# A minibinder for Gp9, worked through step by step

The target is Gp9; the chain shown may be one domain of it.

Target sequence: MSRNFRIHGTKQLQKALRAKATLYDVKNVVKKNGSEMTTKAQRLAPVDTGELKRSIKTEVGLGGYESTTKAEASYAPYIEHGTRFSVAKPFLKPSYDNQKTIFIKDLSLLLKKVK

Starting minibinder: SKNYSDEEKEIMFEQIMQTPEGIRALVSFIIEALEQGASREEFKEGFAAFKAQVLAEYIAEEEAQ

A model of the two together, with the target as the first chain:
């Protein structure tokens, strides 16, 4: 019993296995693009102390369908946006804008593969 | 019509994501959110709405059989 397969279920099983592999690929594309954005943000961050750079982290949420790059140093918003006394030195927004194009391309290729 | 627990809804959603139609809808949702420039909070809200819509359609199809 445990070693026997029902033959007429083979096509449905193969479709389910392919769909599961494709869903795994979607989550990997999300993770990959999140990590790449984080790396770009770390490269663009002002380097004086290294604390800001080390505070830049990837967070994966919503079961793997969402990725966020976050700078956890308390002064990060003032660096990104500037103040009335200092010029902005953005590192998160340019990284996001650049990565967004790649992310859409990666997802579009996956969409073409779904059958 | 039946009321489903949060756990049952999550299992149903994962089952829908094992279909080509479900995966296409998911990937299209993510692409649209990126194209619209959705914030983190806008994405979370949109994803919750996406899940609810997918579940509602699945339940309606099952009840029609």
């Amino acid at each position: 019993m445990s070693r026997n397969f029902r033959i007429h279920g083979t096509k449905q099983l193969q479709k389910a296995l392919r769909a599961k592999a494709t869903l795994y690929d979607v989550k990997n594309v999300v993770k990959k693009n999140g990590s790449e954005m984080t790396t770009k943000a770390q490269r663009l961050a002002p380097v004086d102390t290294g604390e800001l750079k080390r505070s830049i982290k990837t967070e994966v949420g919503l079961g793997g369908y969402e990725s966020t790059t976050k700078a956890e140093a308390s002064y990060a918003p003032y660096i990104e946006h500037g103040t009335r006394f200092s010029v902005a030195k953005p590192f998160l927004k340019p990284s996001y804008d650049n990565q967004k194009t790649i992310f859409i391309k990666d997802l579009s290729l996956l969409l073409k593969k779904v059958k | 019509s039946k009321n489903y627990s949060d756990e049952e809804k999550e299992i149903m959603f994962e089952q829908i994501m094992q279909t080509p139609e479900g995966i296409r809808a998911l990937v299209s949702f993510i692409i649209e959110a990126l194209e619209q420039g959705a914030s983190r909070e806008e994405f979370k809200e949109g994803f919750a709405a996406f899940k609810a819509q997918v579940l509602a359609e699945y339940i309606a199809e099952e009840e029609a059989q």

No experiment stands behind the structures or the binding outcomes here; all of them are computed.

## Helices 1 and 2 against the target's leucines

Problem: Step 1 applies E14K + R24S to the starting design, which is the best design so far. E14 is on helix 1 and R24 on helix 2. Is the pair expected to help or hurt?

Solution: Predicted binding is strongly reduced, and the starting design is kept. The binder's E14 made only slight contact with the target's L23 and Y65, while R24 lay against the target's L111 and V114. With both mutations the model no longer places the binder reliably, so the new contacts can't be read. Serine is much shorter than arginine and probably covers less of L111 and V114, but the two mutations were not separated.

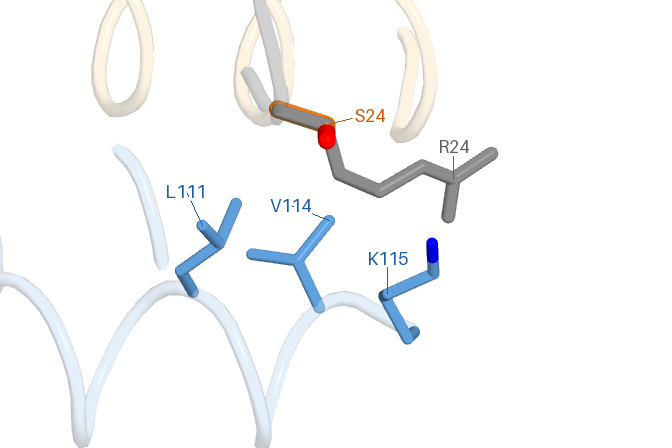
R24S in close-up, with the old side chain gray, the new one orange and the target's L111, V114 and K115 blue. The close-ups each come from a single predicted structure, whose polar contacts are dashed; the text counts only contacts that most of the models share.

Problem: Step 2 tries I30V, in the middle of helix 2. What does a slightly smaller side chain do here?

Solution: It is expected to hurt badly, so the best design so far stays as it was. I30 packs against the target's L107. With valine, the predicted complex loses its dependable arrangement. Valine is one carbon smaller and may leave L107 less well covered, though that one contact hardly accounts for so large a drop.

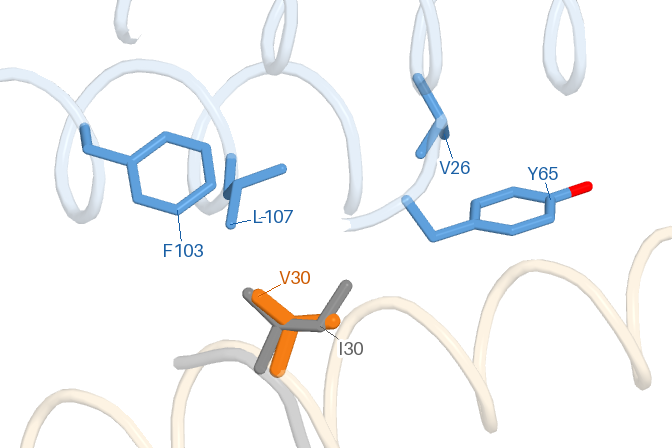
I30V beside the target's V26, Y65, F103 and L107.

Problem: Step 3 puts two aromatic rings on helix 1 with E14F + M17Y. How does predicted binding respond?

Solution: It is reduced by a wide margin, and the pair is not carried forward. M17 sits against the target's L23, and E14 only grazes L23 and Y65. The modelled complex is too uncertain to show where the new rings go. One plausible reason is bulk, since both new side chains are large and rigid, but the blame can't be divided between them.

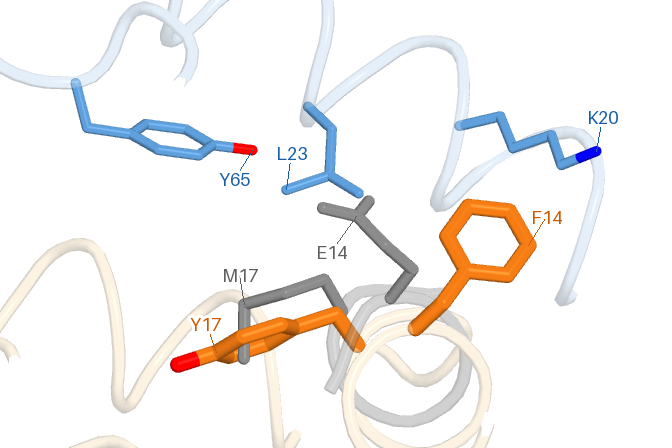
E14F + M17Y near the target's K20, L23 and Y65.

Problem: Step 4 makes I31V, next door to I30 on helix 2. Does the same small trim matter at this position?

Solution: Yes: predicted binding is again far lower, and I31 is retained. Like its neighbour, I31 packs on the target's L107, and its replacement leaves no trustworthy placement to inspect. The lost carbon may weaken the greasy contact with L107. The contacts alone don't explain the size of the effect.

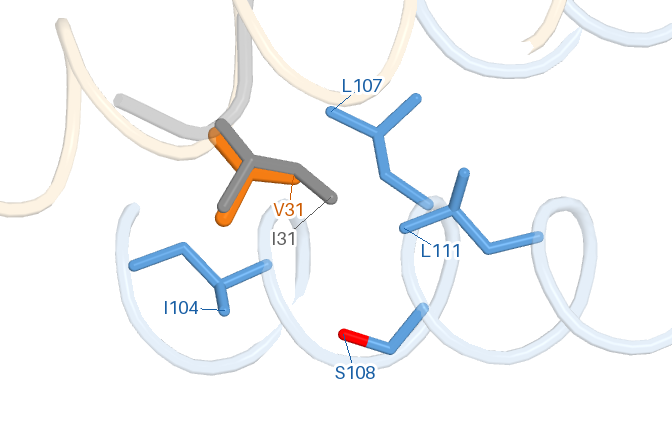
I31V with the target's I104, L107, S108 and L111.

Problem: Step 5 combines V27W + S28E on helix 2, one mutation adding a large ring and the other a negative charge. Help or hurt?

Solution: The pair is expected to hurt severely, and the best design so far is unchanged. V27 nestles among the target's V26, L107 and L111, while S28 makes marginal contact with L111. The model finds no reliable pose for the double mutant. Tryptophan may simply be too big for V27's place, and a charge near L111 is unlikely to be welcome; which matters more is unknown.

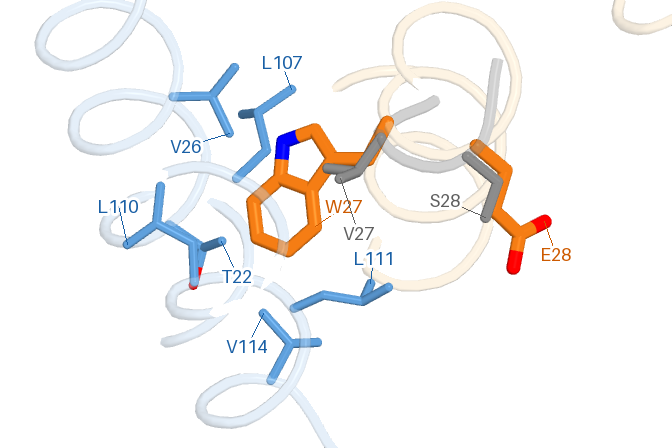
V27W + S28E around the target's T22, V26, L107, L110, L111 and V114.

Problem: Step 6 returns to position 27 with a gentler mutation, V27I. What does one extra carbon do?

Solution: Predicted binding is improved, and V27I becomes part of the best design so far. I27 keeps the contacts with the target's V26, L107 and L111 and adds L110. The likely reason is that a slightly larger greasy side chain covers more of this greasy surface. Elsewhere, the binder's P20 gains contact with the target's K15, while R40 loses its contact with T68.

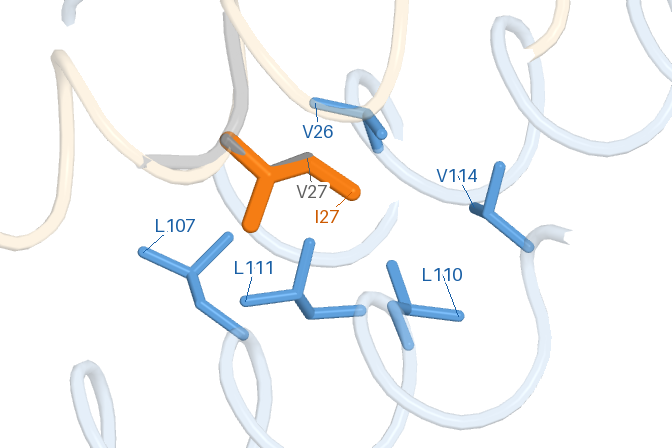
V27I against the target's V26, L107, L110, L111 and V114.

Problem: Step 7 tests R24K, a swap of one positively charged side chain for another on helix 2. Does predicted binding move?

Solution: It is unchanged, so R24 stays. K24 rests on the same two target residues as before, L111 and V114, and the binder's R40 regains contact with T68. Lysine is also long and positively charged, which probably explains why so little shifts.

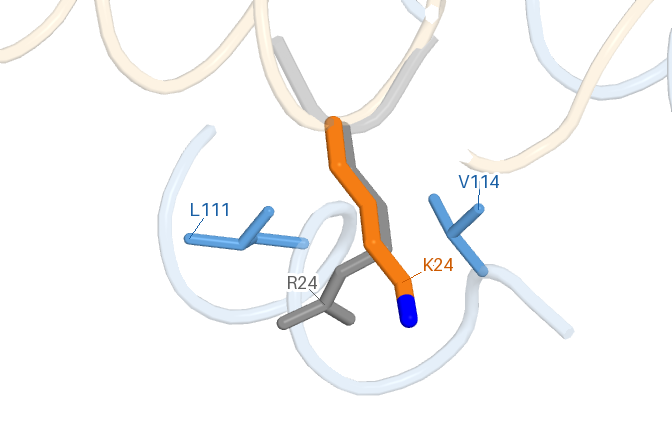
R24K beside the target's L111 and V114.

## The loop and helix 3, facing the target's acids

Problem: Step 8 makes A38G + R40W. A38 is in the loop before helix 3, and R40 is on that helix. What is the likely outcome?

Solution: Predicted binding is reduced, and neither mutation is kept. R40 forms a salt bridge with the target's E59 and E66. W40 instead packs on L62, E66 and T68, so it gains surface contact but has no charge to offer the two acids. That loss is a reasonable explanation, though A38G, at a position with no steady target contact, came along and can't be cleared. P20 also loses its contact with K15.

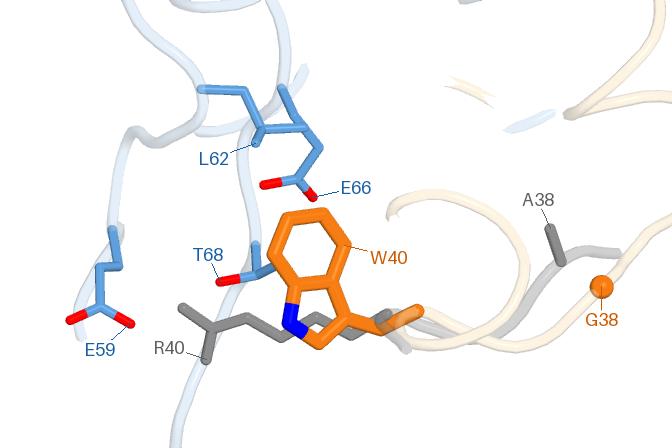
A38G + R40W by the target's E59, L62, E66 and T68.

## Helix 2 between the target's A19 and Y65

Problem: Step 9 reshapes two greasy side chains on helix 2 with I23V + L26I. Do such mild mutations register?

Solution: They do: predicted binding is improved, and both join the best design so far. V23 still touches the target's A19 and T22, but trades V114 for L23. I26 keeps its contact with Y65, and the neighbouring I30 now reaches Y65 as well. P20 drops K15. The altered greasy shapes may let the helix settle better, but the two mutations were tried only together, so neither earns the credit alone.

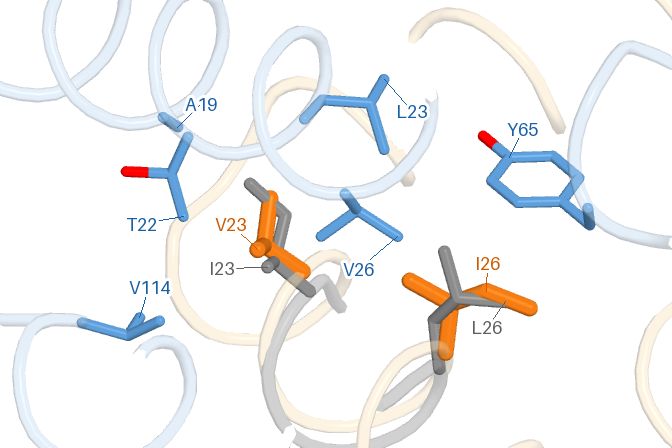
I23V + L26I with the target's A19, T22, L23, V26, Y65 and V114.

## Helix 1's end and the helix 2 core

Problem: Step 10 mutates Q18S near the end of helix 1. Does a shorter polar side chain change anything?

Solution: Predicted binding is unchanged, and Q18 stays. Both versions only skim the target's A16, A19 and K20, so there was probably little to lose. The side chain of R24 gains a hydrogen bond to the backbone of the target's K115, without a visible benefit in the prediction.

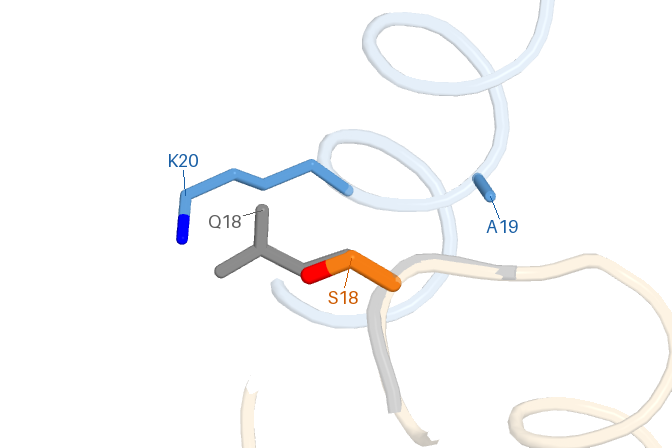
Q18S near the target's A19 and K20.

Problem: Step 11 places a charge at position 27 with I27K. How does the design fare?

Solution: It fares far worse in the prediction, and I27 is kept. I27 is surrounded by the target's V26, L107, L110 and L111, all greasy. The lysine version has no dependable modelled complex. A positive charge is probably costly to bury among such neighbours, which have nothing to pair with it.

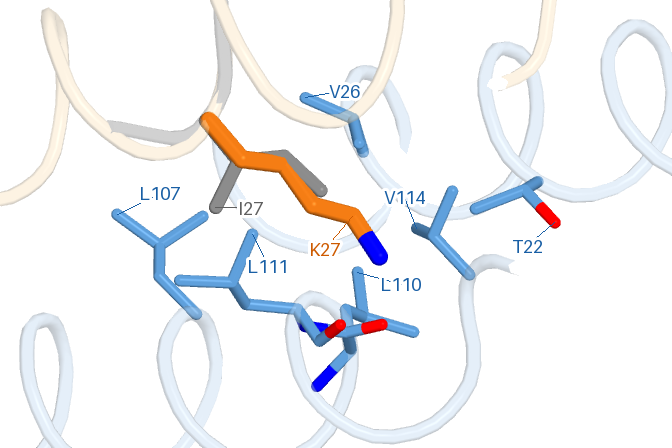
I27K, laid onto the earlier design's pose, with the target's T22, V26, L107, L110, L111 and V114.

Problem: Step 12 trims two side chains at once, I27V on helix 2 and F43I on helix 3. Is predicted binding raised, held or lowered?

Solution: It is reduced, though not drastically, and both originals remain. V27 loses the target's L110 while holding V26, L107 and L111. I43 keeps only light contact with L62 and E66 and no longer reaches Y65, which F43 did. Less greasy surface at both places is a likely cause. The result agrees with step 6, but the share owed to each mutation is unresolved.

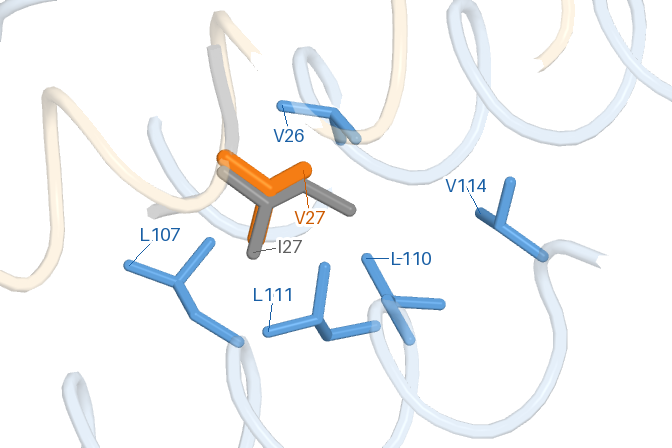
I27V, from the pair I27V + F43I, beside the target's V26, L107, L110, L111 and V114.

Problem: Step 13 joins Q18S + R24K, across helices 1 and 2. Do they add up to anything?

Solution: Predicted binding is unchanged, so the best design so far stands. S18 now settles on the target's K20, and K24 holds L111 and V114 as R24 did. Keeping a long, positive side chain at position 24 probably preserves what matters there.

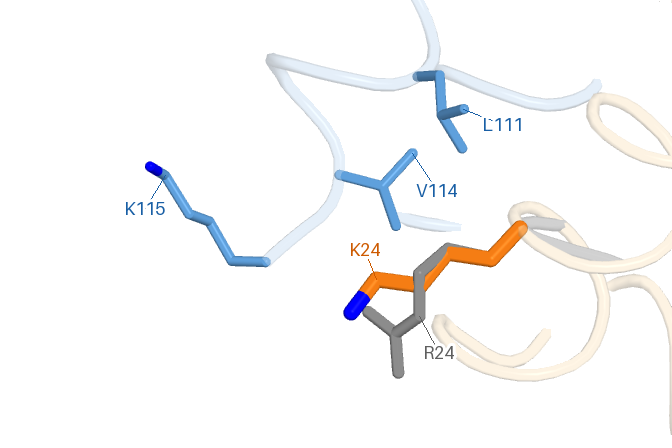
R24K, from the pair Q18S + R24K, by the target's L111, V114 and K115.

Problem: Step 14 swaps a greasy side chain for a polar one with I26Q. Can position 26 take it?

Solution: Apparently not: predicted binding is strongly reduced, and I26 remains. Q26 still packs on the target's Y65, but the binder's I30 loses its own contact with that tyrosine. Glutamine's polar end is probably a poor substitute for isoleucine here. Contact with Y65 is evidently not enough by itself.

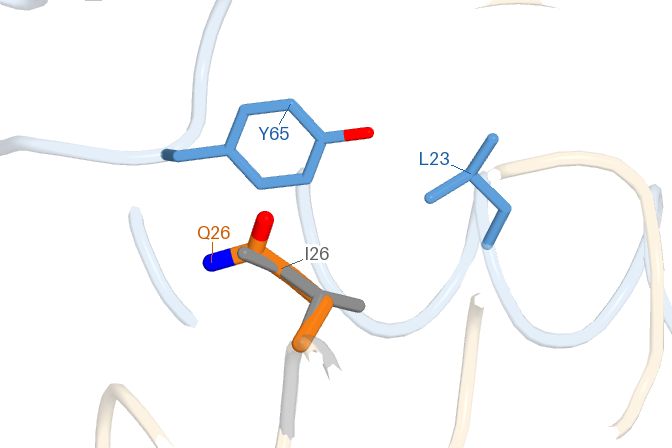
I26Q with the target's L23 and Y65.

## The edges of helices 1 and 2

Problem: Step 15 pairs Q18S + S28N, two small polar mutations. What do they do to predicted binding?

Solution: It is unchanged, and neither is adopted. S18 grazes the target's A16 and A19 but leaves K20, while N28, like S28, just meets L111. Both positions make weak contact, so modest polar changes probably have little to disturb.

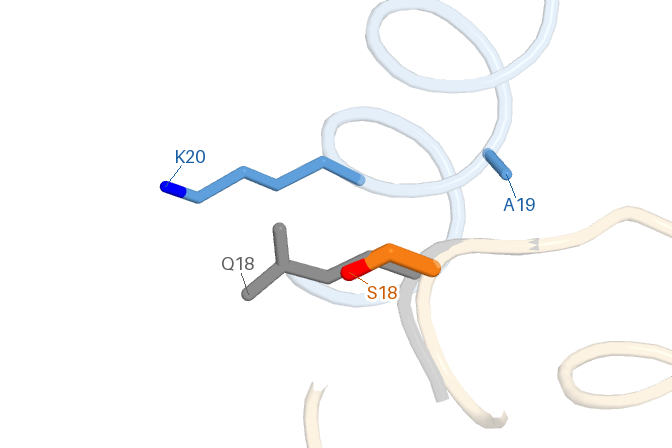
Q18S, from the pair Q18S + S28N, near the target's A19 and K20.

Problem: Step 16 combines R24K + S28N on helix 2. Does the pairing matter?

Solution: No difference is predicted, and the best design so far is retained. K24 stays on the target's L111 and V114, and N28 now makes fuller contact with L111. Asparagine's polar side chain may gain little from a greasy leucine, which would fit the flat result.

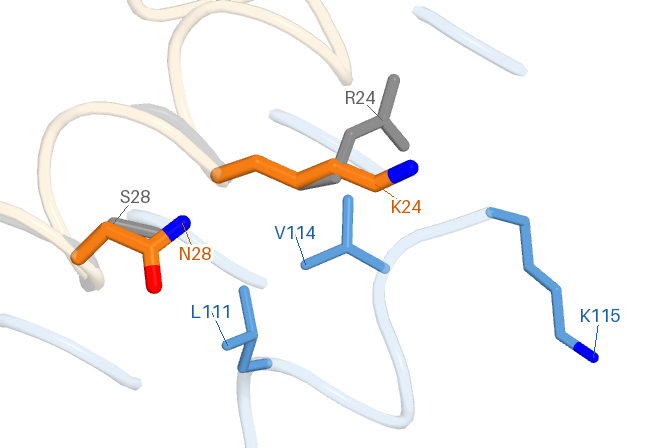
R24K + S28N around the target's L111, V114 and K115.

Problem: Step 17 tries R24K alone, as step 7 did, but now with V23 and I26 in place. Does the new background alter the answer?

Solution: Predicted binding is unchanged once more, and R24 is kept. Lysine again sits against the target's L111 and V114. The shared positive charge and similar length remain the simplest explanation.

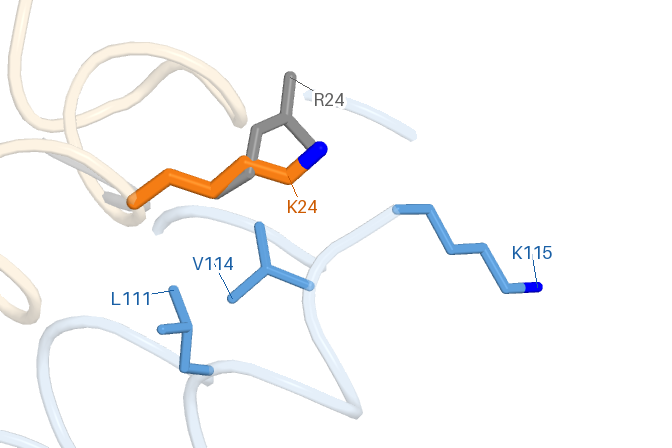
R24K in the later background, with the target's L111, V114 and K115.

Problem: Step 18 makes Q18R + I31N, a new charge on helix 1 and a polar side chain on helix 2. Help or hurt?

Solution: The pair is expected to hurt greatly, and it is set aside. R18 skims the target's A16, A19, K20 and L23. N31 still packs on L107, but a polar side chain is probably a weak partner for leucine. Step 4 already showed position 31 to be sensitive, yet R18 can't be excluded as a contributor, and the contacts don't reveal why the loss is so large.

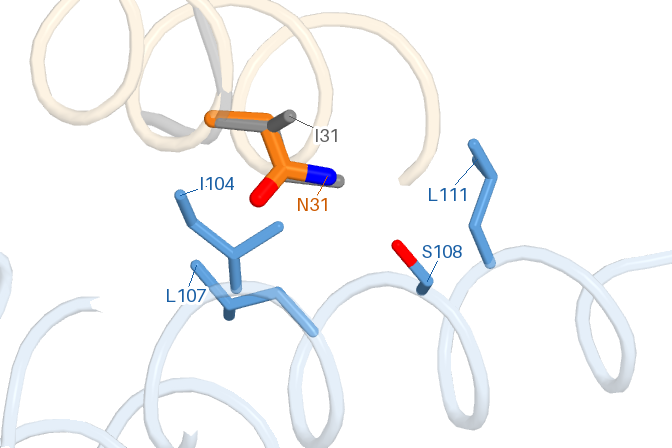
I31N, from the pair Q18R + I31N, by the target's I104, L107, S108 and L111.

Problem: Step 19 applies Q18S + Q36K, the second at the far end of helix 2. What happens?

Solution: Predicted binding is unchanged, and the best design so far keeps both glutamines. S18 packs on the target's K20, whereas position 36 has no steady target contact before or after. A side chain that doesn't meet the target probably has little direct influence.

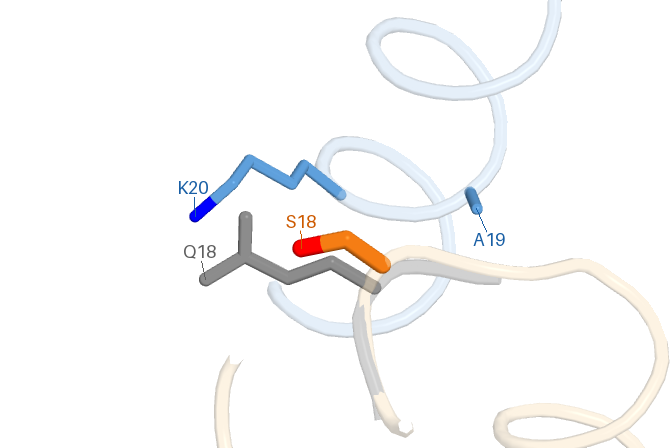
Q18S, from the pair Q18S + Q36K, beside the target's A19 and K20.

## The final design

The overall best is the design from step 9, carrying V27I + I23V + L26I. Its predicted binding is far better than the starting design's, and its modelled interface is confident.

Final minibinder: SKNYSDEEKEIMFEQIMQTPEGVRAIISFIIEALEQGASREEFKEGFAAFKAQVLAEYIAEEEAQ

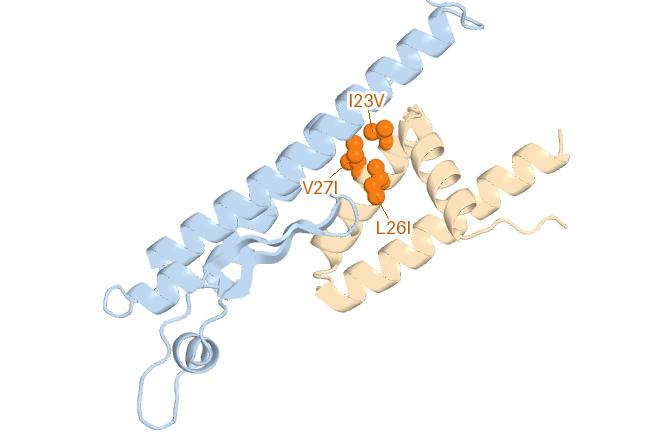
The whole final complex, with the target pale blue, the binder pale orange and the side chains that differ from the start shown as orange spheres.

## What Gp9 wants from a binder

The predictions favor a greasy helix 2 laid against the target's V26, Y65, L107, L110 and L111. Position 27 is the clearest case: isoleucine is favored over valine, lysine is strongly disfavored, and tryptophan failed in company with S28E. Isoleucine also suits positions 30 and 31, where even valine is expected to hurt badly. At position 26, isoleucine serves well and glutamine does not; the gain from L26I can't be separated from that of I23V.

Around this core, the predictions favor a long, positive side chain at position 24, where arginine and lysine perform alike. Serine there fared badly, but only alongside E14K. On helix 3, R40 answers the target's acidic E66, and F43 covers L62 and Y65. Replacing either looks unwise, though each was tested only with a second mutation. M17, against the target's L23, is also best left alone, with the same doubt.

Positions 18, 28 and 36 tolerate small polar changes, or lysine at 36, but none improved the prediction. The main things to avoid are charged or polar side chains in the greasy core, and trimming the isoleucines that fill it.